The target was an MmcQ/YjbR family DNA-binding protein from Streptosporangiaceae.

Target sequence: MNEDEFTRHALSLPEVEQTTAYGPWGFALKVRGKSFAFIAMDGDVAHVKATREEQAAWAAEDPAAFEPSYSAGRFGWVLVRLPRADSGDVRELLTEAWRLTAPKRLLPKLSDADL

Starting nanobody, numbered sequentially along the chain: QVQLVESGGGSVQPGESLRLSCQASGRNFRMIAAAWYRQAPGKQRELVARILDGGSTNYGDSAWGRFTISRDNTRNTVYLQMTSLNVEDTAVYYCNGLFFDEETETDFEDYWGRGTQVTVSS

Computed backbone of the complex, before any changes:
Amino acid sequence: MNEDEFTRHALSLPEVEQTTAYGPWGFALKVRGKSFAFIAMDGDVAHVKATREEQAAWAAEDPAAFEPSYSAGRFGWVLVRLPRADSGDVRELLTEAWRLTAPKRLLPKLSDADL
Amino acid sequence: QVQLVESGGGSVQPGESLRLSCQASGRNFRMIAAAWYRQAPGKQRELVARILDGGSTNYGDSAWGRFTISRDNTRNTVYLQMTSLNVEDTAVYYCNGLFFDEETETDFEDYWGRGTQVTVSS
């Protein structure tokens, strides 16, 4: 997976916005003002929101690609090494992050193809 | 909200050292990453050093080999140790920090300090 593929999938989800201001650090992907993903400036590392249970499962399944985020990991965020990660896995992780973050009324807008 | 305050600037002679500090204050935040930038009169702001989430560092060309960035998470402080200073290092030094909002658990935001002056002259 690369930065362009990551961003394209996230933006395909209902009402997702990419931040328009890049700080020195990268950018966030938001739904209704809440971040569910953050991509680092170099484009090789992303952080994606998950539950602590899901975070542990991803890290156990593929520790080369997924681990708890260093600073935000105590809140369920997953560090993703995009060059190491399977694209299907990352799309699933992103879709679940959106589902955790989006207002309930938006959930029906998510198509089965995005699962 | 987070406020960043730089300190430790001043006037020194060529070859001397300075240590800059950047203190973060506020409620319900976690510092993810930090960087030092500098701006000399008439020049664009340039990267000096950054320390990323997880502790890895990288440096701008002007700082390589002479400056060291570090952080103390218990004090929410970022440091820039500058050695072998020369007149071309004269600038206002700014810190920038990327923060996670622990109250909402969803928001990332960066903040700039006001800057501290470093002057290197004979």

Every structure and binding outcome described here was computed, not measured.

The binder mutation Phe100Leu was expected to leave binding about the same. In CDR3, Phe100 lay against the target's Ala72, Phe75 and Trp77. Leucine kept the first two and lost Trp77, suggesting that a smaller hydrophobic side chain sufficed. The starting nanobody remained the best design so far.

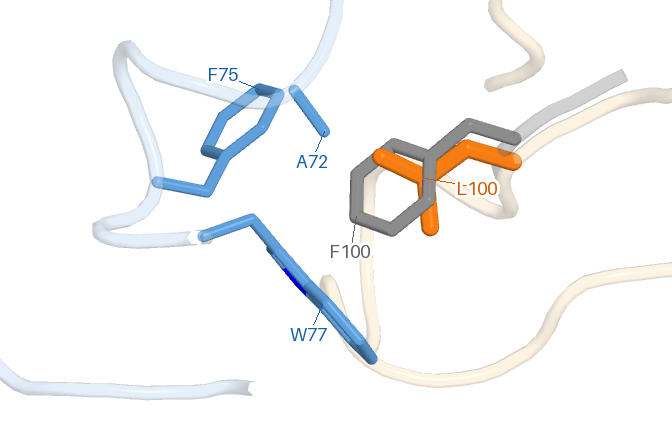
Phe100Leu beside target Ala72, Phe75 and Trp77, with the old side chain gray, the new one orange and target residues blue. Dashes in these pictures mark polar contacts in a single prediction; the discussion ignores those that don't recur across predictions.

Arg50Tyr + Gly97Asp + Phe108Ser was expected to be a weaker binder. Arg50 in CDR2 had rested on target Trp25, which Gly97 grazed, while Phe108 in CDR3 met target Phe38 and Trp77. The variant could not be placed reliably. Losing aromatic packing or putting a charge near Trp25 might have hurt, but the effects were inseparable.

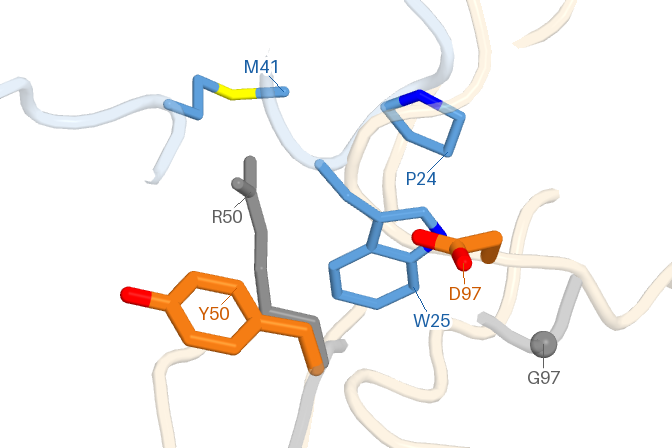
Arg50Tyr + Gly97Asp laid onto the earlier design's pose, near target Pro24, Trp25 and Met41.

Ala33Leu + Arg50Asn + Asp53Arg also gave a weaker predicted binder, with an uncertain placement. Ala33 in CDR1 and Arg50 had both touched target Trp25. Asp53 in CDR2 had leaned on target Tyr70 and hydrogen-bonded to the backbone and side chain of Ser71, an arrangement that a long, positive arginine would be unlikely to reproduce.

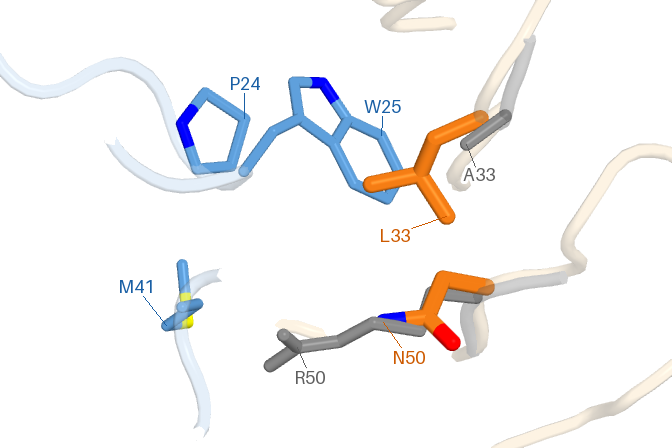
Arg50Asn + Ala33Leu laid onto the earlier design's pose, near target Pro24, Trp25 and Met41.

For Ala33Arg + Asp53Val + Asn96Tyr, the expectation was again weaker binding. Valine lacked Asp53's hydrogen-bonding side chain, and bulky residues replaced both Ala33 and CDR3's Asn96, which had touched target Pro24 and hydrogen-bonded to Trp25. Crowding was plausible, though no dependable complex emerged to show it.

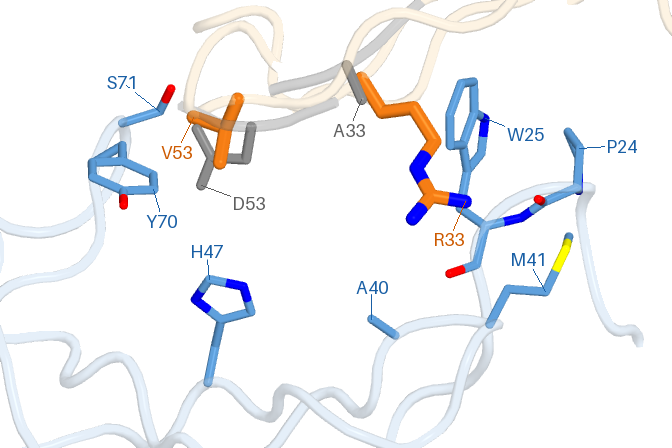
Ala33Arg + Asp53Val laid onto the earlier design's pose, with target Trp25, His47, Tyr70 and Ser71.

Ile32Leu + Asp53Asn + Leu98Ala was expected to bind more weakly. Ile32 in CDR1 had only brushed target Ser71. The other mutations removed Asp53's charge and shortened Leu98, a CDR3 residue nestled against target Trp25 and Phe38. The binding geometry was unresolved, and no single mutation could be blamed.

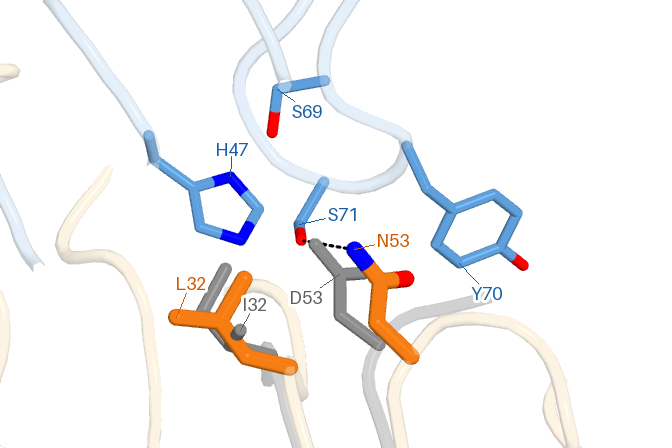
Asp53Asn + Ile32Leu near target His47, Ser69, Tyr70 and Ser71.

A weaker binder was likewise predicted for Ala34Val + Asp53Met + Asp110Tyr. Ala34 in CDR1 had sat at the fringe of target Trp25, and Asp110 in CDR3 skimmed Gly23, Pro24 and Trp25. Both grew larger, while methionine removed the polar group at 53. This variant too had no trustworthy placement.

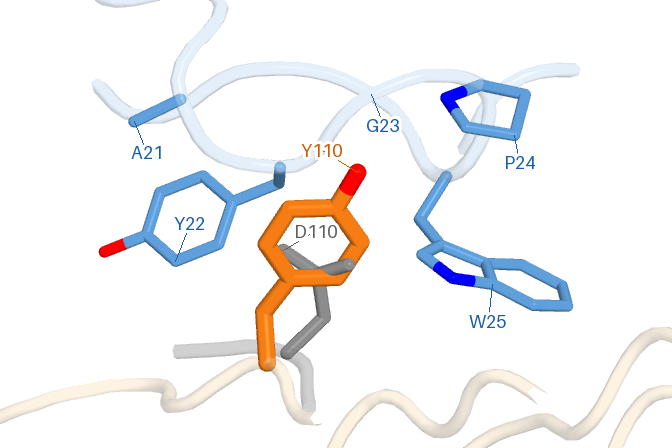
Asp110Tyr beside the target stretch from Ala21 to Trp25.

Phe100Tyr was expected to bind about as well as the start. Tyrosine kept phenylalanine's contacts and added a hydrogen bond to target Trp77. Elsewhere, binder Asp107 formed a salt bridge with target Lys30, and Asp53 bonded to the Tyr70 backbone. The extra polar contacts may only have repaid the cost of displacing water.

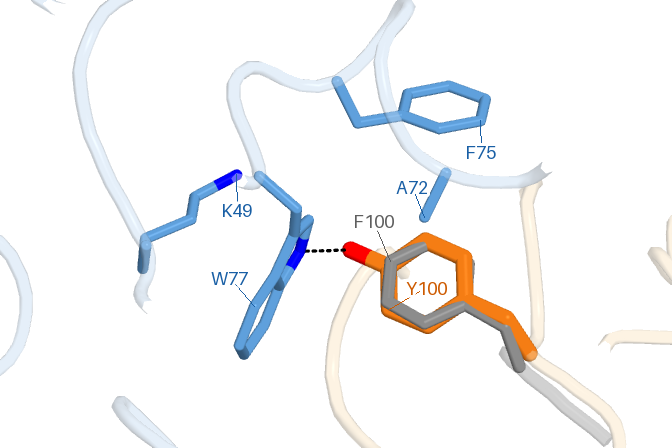
Phe100Tyr among target Lys49, Ala72, Phe75 and Trp77.

Ile51Val + Phe100Met + Asp110Asn made little difference to predicted binding. Position 51 in CDR2 stayed marginal to target Trp25. Asn110 gained contact with target Tyr22 and a hydrogen bond to the Gly23 backbone, but Met100 lost Trp77 and binder Glu102 lost Phe75. These changes may have cancelled, or each mattered little.

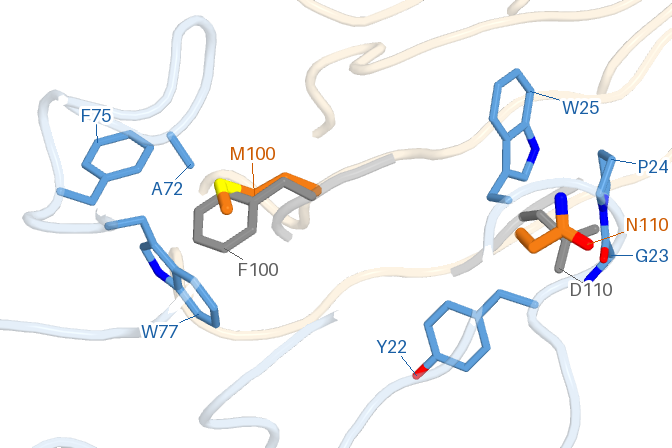
Asp110Asn + Phe100Met with target Tyr22, Gly23, Trp25, Phe75 and Trp77.

With Gly54Ala, expected binding was essentially unchanged. This CDR2 glycine had hardly reached target Tyr70, and alanine made no lasting contact, as might be expected at the interface's edge. Binder Asp110 picked up target Tyr22 without evident benefit.

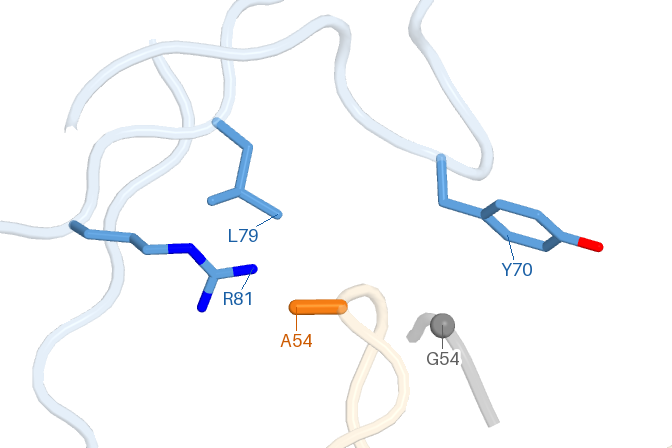
Gly54Ala near target Tyr70, Leu79 and Arg81.

Asn96Pro was also expected to be a comparable binder. Proline gave up the contact with target Pro24 and the hydrogen bond to Trp25, lying against Trp25 instead. That hydrogen bond therefore seemed replaceable by nonpolar contact. None of the mutations up to this point was kept.

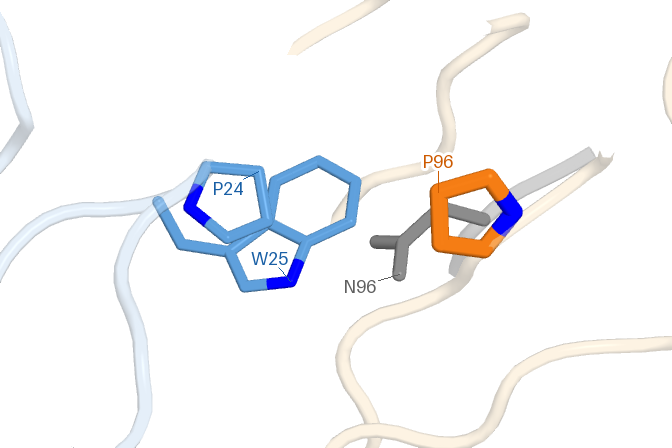
Asn96Pro beside target Pro24 and Trp25.

Ala33Asn was expected to be a stronger binder and became the best design so far. Like alanine, asparagine rested on target Trp25. The gains appeared in CDR2: Arg50 formed a salt bridge with target Asp42, and Asp53 reached His47 and the Tyr70 backbone. The somewhat larger side chain may have settled the neighbouring loop.

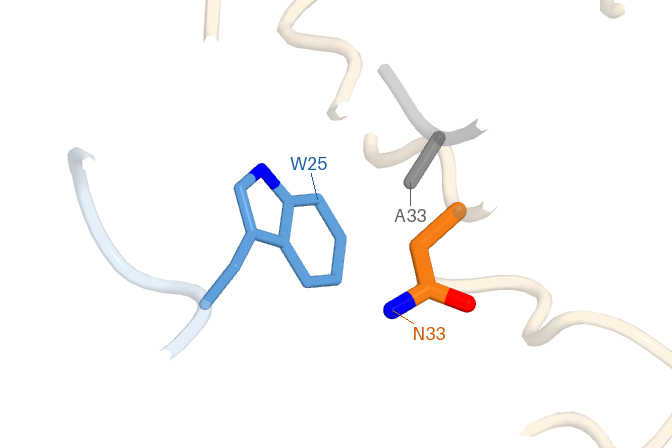
Ala33Asn against target Trp25.

Ile32Tyr, added to that design, was expected to be a weaker binder. Ile32 had by then been lying against target Ser71, and with tyrosine the complex could not be modelled with confidence. A broad, rigid ring may have been hard to accommodate there.

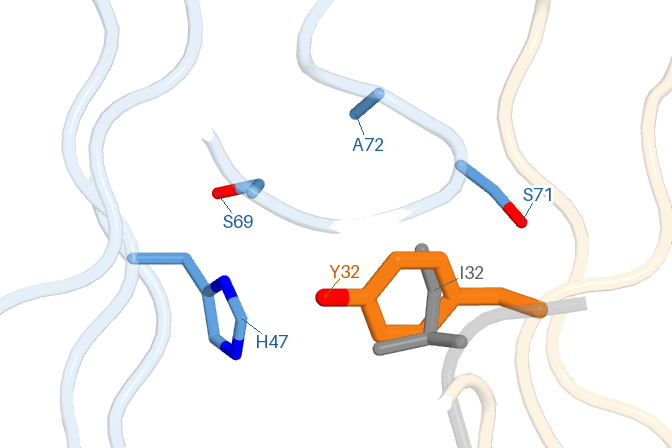
Ile32Tyr near target His47, Ser69, Ser71 and Ala72.

Asn96Ser lowered the expected binding strength. Serine kept the hydrogen bond to target Trp25 but lost asparagine's packing against Pro24 and Trp25. Together with the tolerated proline, this suggested that a snug fit mattered more at 96 than the hydrogen bond.

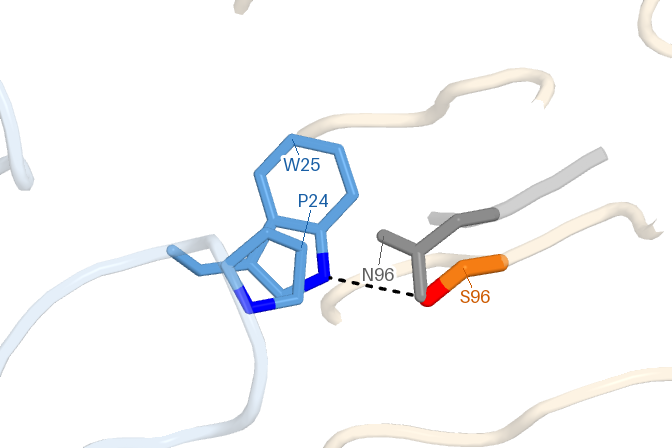
Asn96Ser beside target Pro24 and Trp25.

Leu98Gly was expected to be a much weaker binder, and its position on the target became uncertain. Leucine had sat among target Tyr22, Trp25 and Phe38. Glycine probably left that aromatic cluster unfilled and loosened CDR3, consistent with the earlier variant containing Leu98Ala.

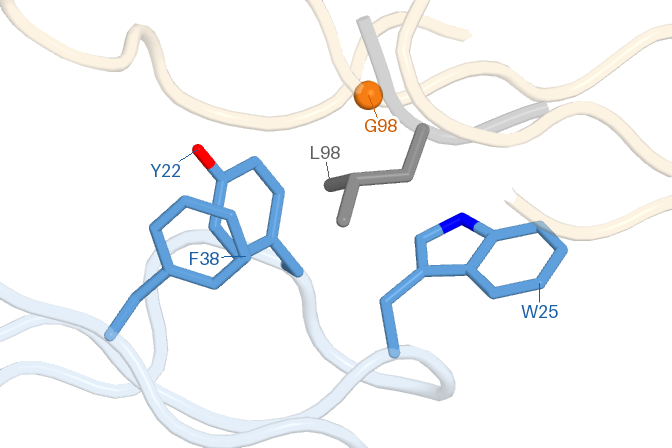
Leu98Gly amid target Tyr22, Trp25 and Phe38.

Asp53Ser produced a weaker predicted binder. Serine still touched target Tyr70 but lost His47 and the hydrogen bonds to Tyr70 and Ser71. Binder Leu98 and Phe108 also lost target Tyr22. Aspartate's reach and carboxylate seemed to anchor this loop, in keeping with every earlier variant that replaced it.

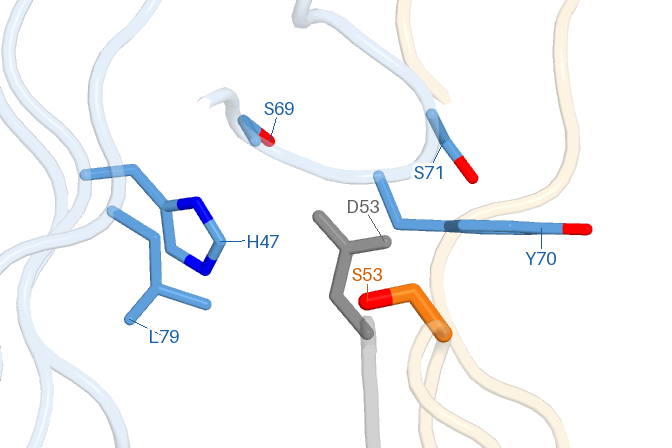
Asp53Ser with target His47, Ser69, Tyr70, Ser71 and Leu79.

Arg30Ser was expected to be a much stronger binder and joined Ala33Asn in the best design so far. In CDR1, Arg30 had touched target Ser71 but brought its positive charge close to Arg74, whereas serine only grazed both. Binder Thr106 gained target Lys49, while Met31 and Ile32 lost their Ser71 contacts and the Arg50 salt bridge disappeared. Relief of charge repulsion probably outweighed those losses.

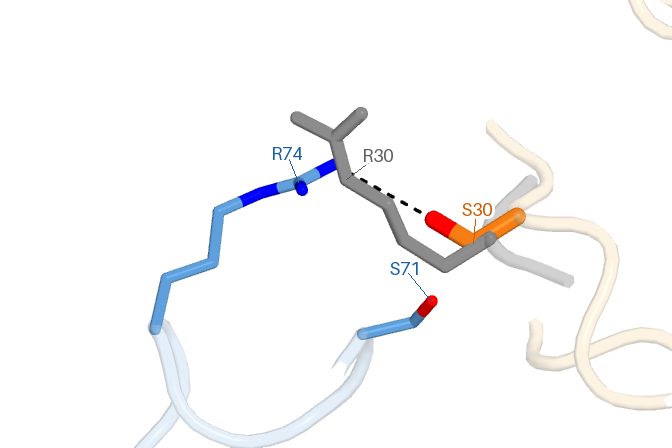
Arg30Ser near target Ser71 and Arg74.

For Asn28Gly + Met31Ile + Ile32Met, a stronger binder was expected, and all three CDR1 mutations were carried forward. Position 28 made no steady contact before or after. Positions 31 and 32 had only skirted target Ser71; now the Ile31 backbone hydrogen-bonded to it, and Met32 reached His47, perhaps through a flexibility that tyrosine lacked. Binder Phe108 also gained target Tyr22 and Ser35. The credit belonged to the combination.

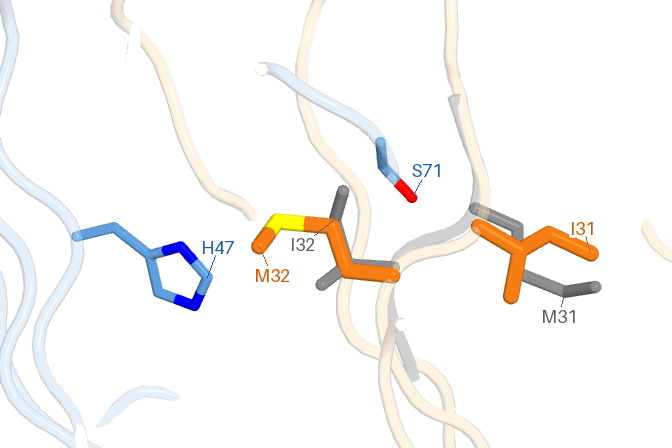
Ile32Met + Met31Ile beside target His47 and Ser71.

Asn33Gln + Leu52Phe + Phe108Met was expected to be a far weaker binder and was discarded. Gln33 still lay on target Trp25, and position 52 in CDR2 remained peripheral to it. Met108 kept target Phe38 and Trp77 but lost Ser35 and traded packing against Tyr22 for a backbone hydrogen bond. Losing the ring may have contributed, but these modest contact changes did not explain so large a drop.

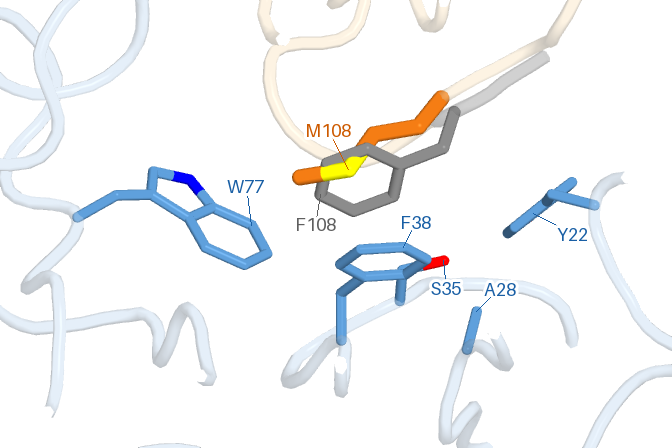
Phe108Met among target Tyr22, Ala28, Ser35, Phe38 and Trp77.

The best design overall carried Asn28Gly + Arg30Ser + Met31Ile + Ile32Met + Ala33Asn. It was expected to be a much stronger binder than the start, and its interface was modelled with confidence.

Final sequence: QVQLVESGGGSVQPGESLRLSCQASGRGFSIMNAAWYRQAPGKQRELVARILDGGSTNYGDSAWGRFTISRDNTRNTVYLQMTSLNVEDTAVYYCNGLFFDEETETDFEDYWGRGTQVTVSS

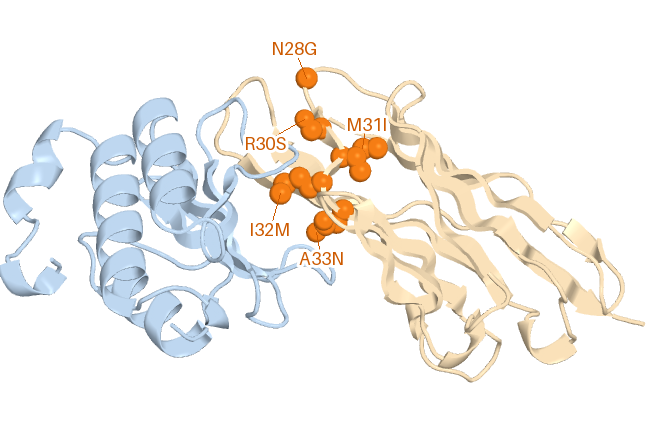
The whole final complex, with the target pale blue, the binder pale orange and side chains that differ from the start as orange spheres.

The predictions favored a binder that covered the target's aromatic surface while holding its Tyr70–Ser71 loop with hydrogen bonds. The clearest needs were a hydrophobic side chain such as leucine at 98, among target Tyr22, Trp25 and Phe38, and aspartate at 53. Around target Pro24 and Trp25, they favored asparagine over alanine at 33, and a close-fitting asparagine or proline at 96. Binder Arg50 and Phe108 looked worth keeping, though neither was changed alone. Position 100 accepted several hydrophobic or aromatic side chains against target Ala72 and Phe75.

Near target Arg74, which formed a salt bridge with binder Glu102 in the final model, the predictions favored a small, neutral residue at 30. Methionine at 32, reaching target His47, was favored as part of a combination. They disfavored positive charge at 30, a bulky ring at 32, serine at 96, stripping the side chain from 98 and replacing Asp53.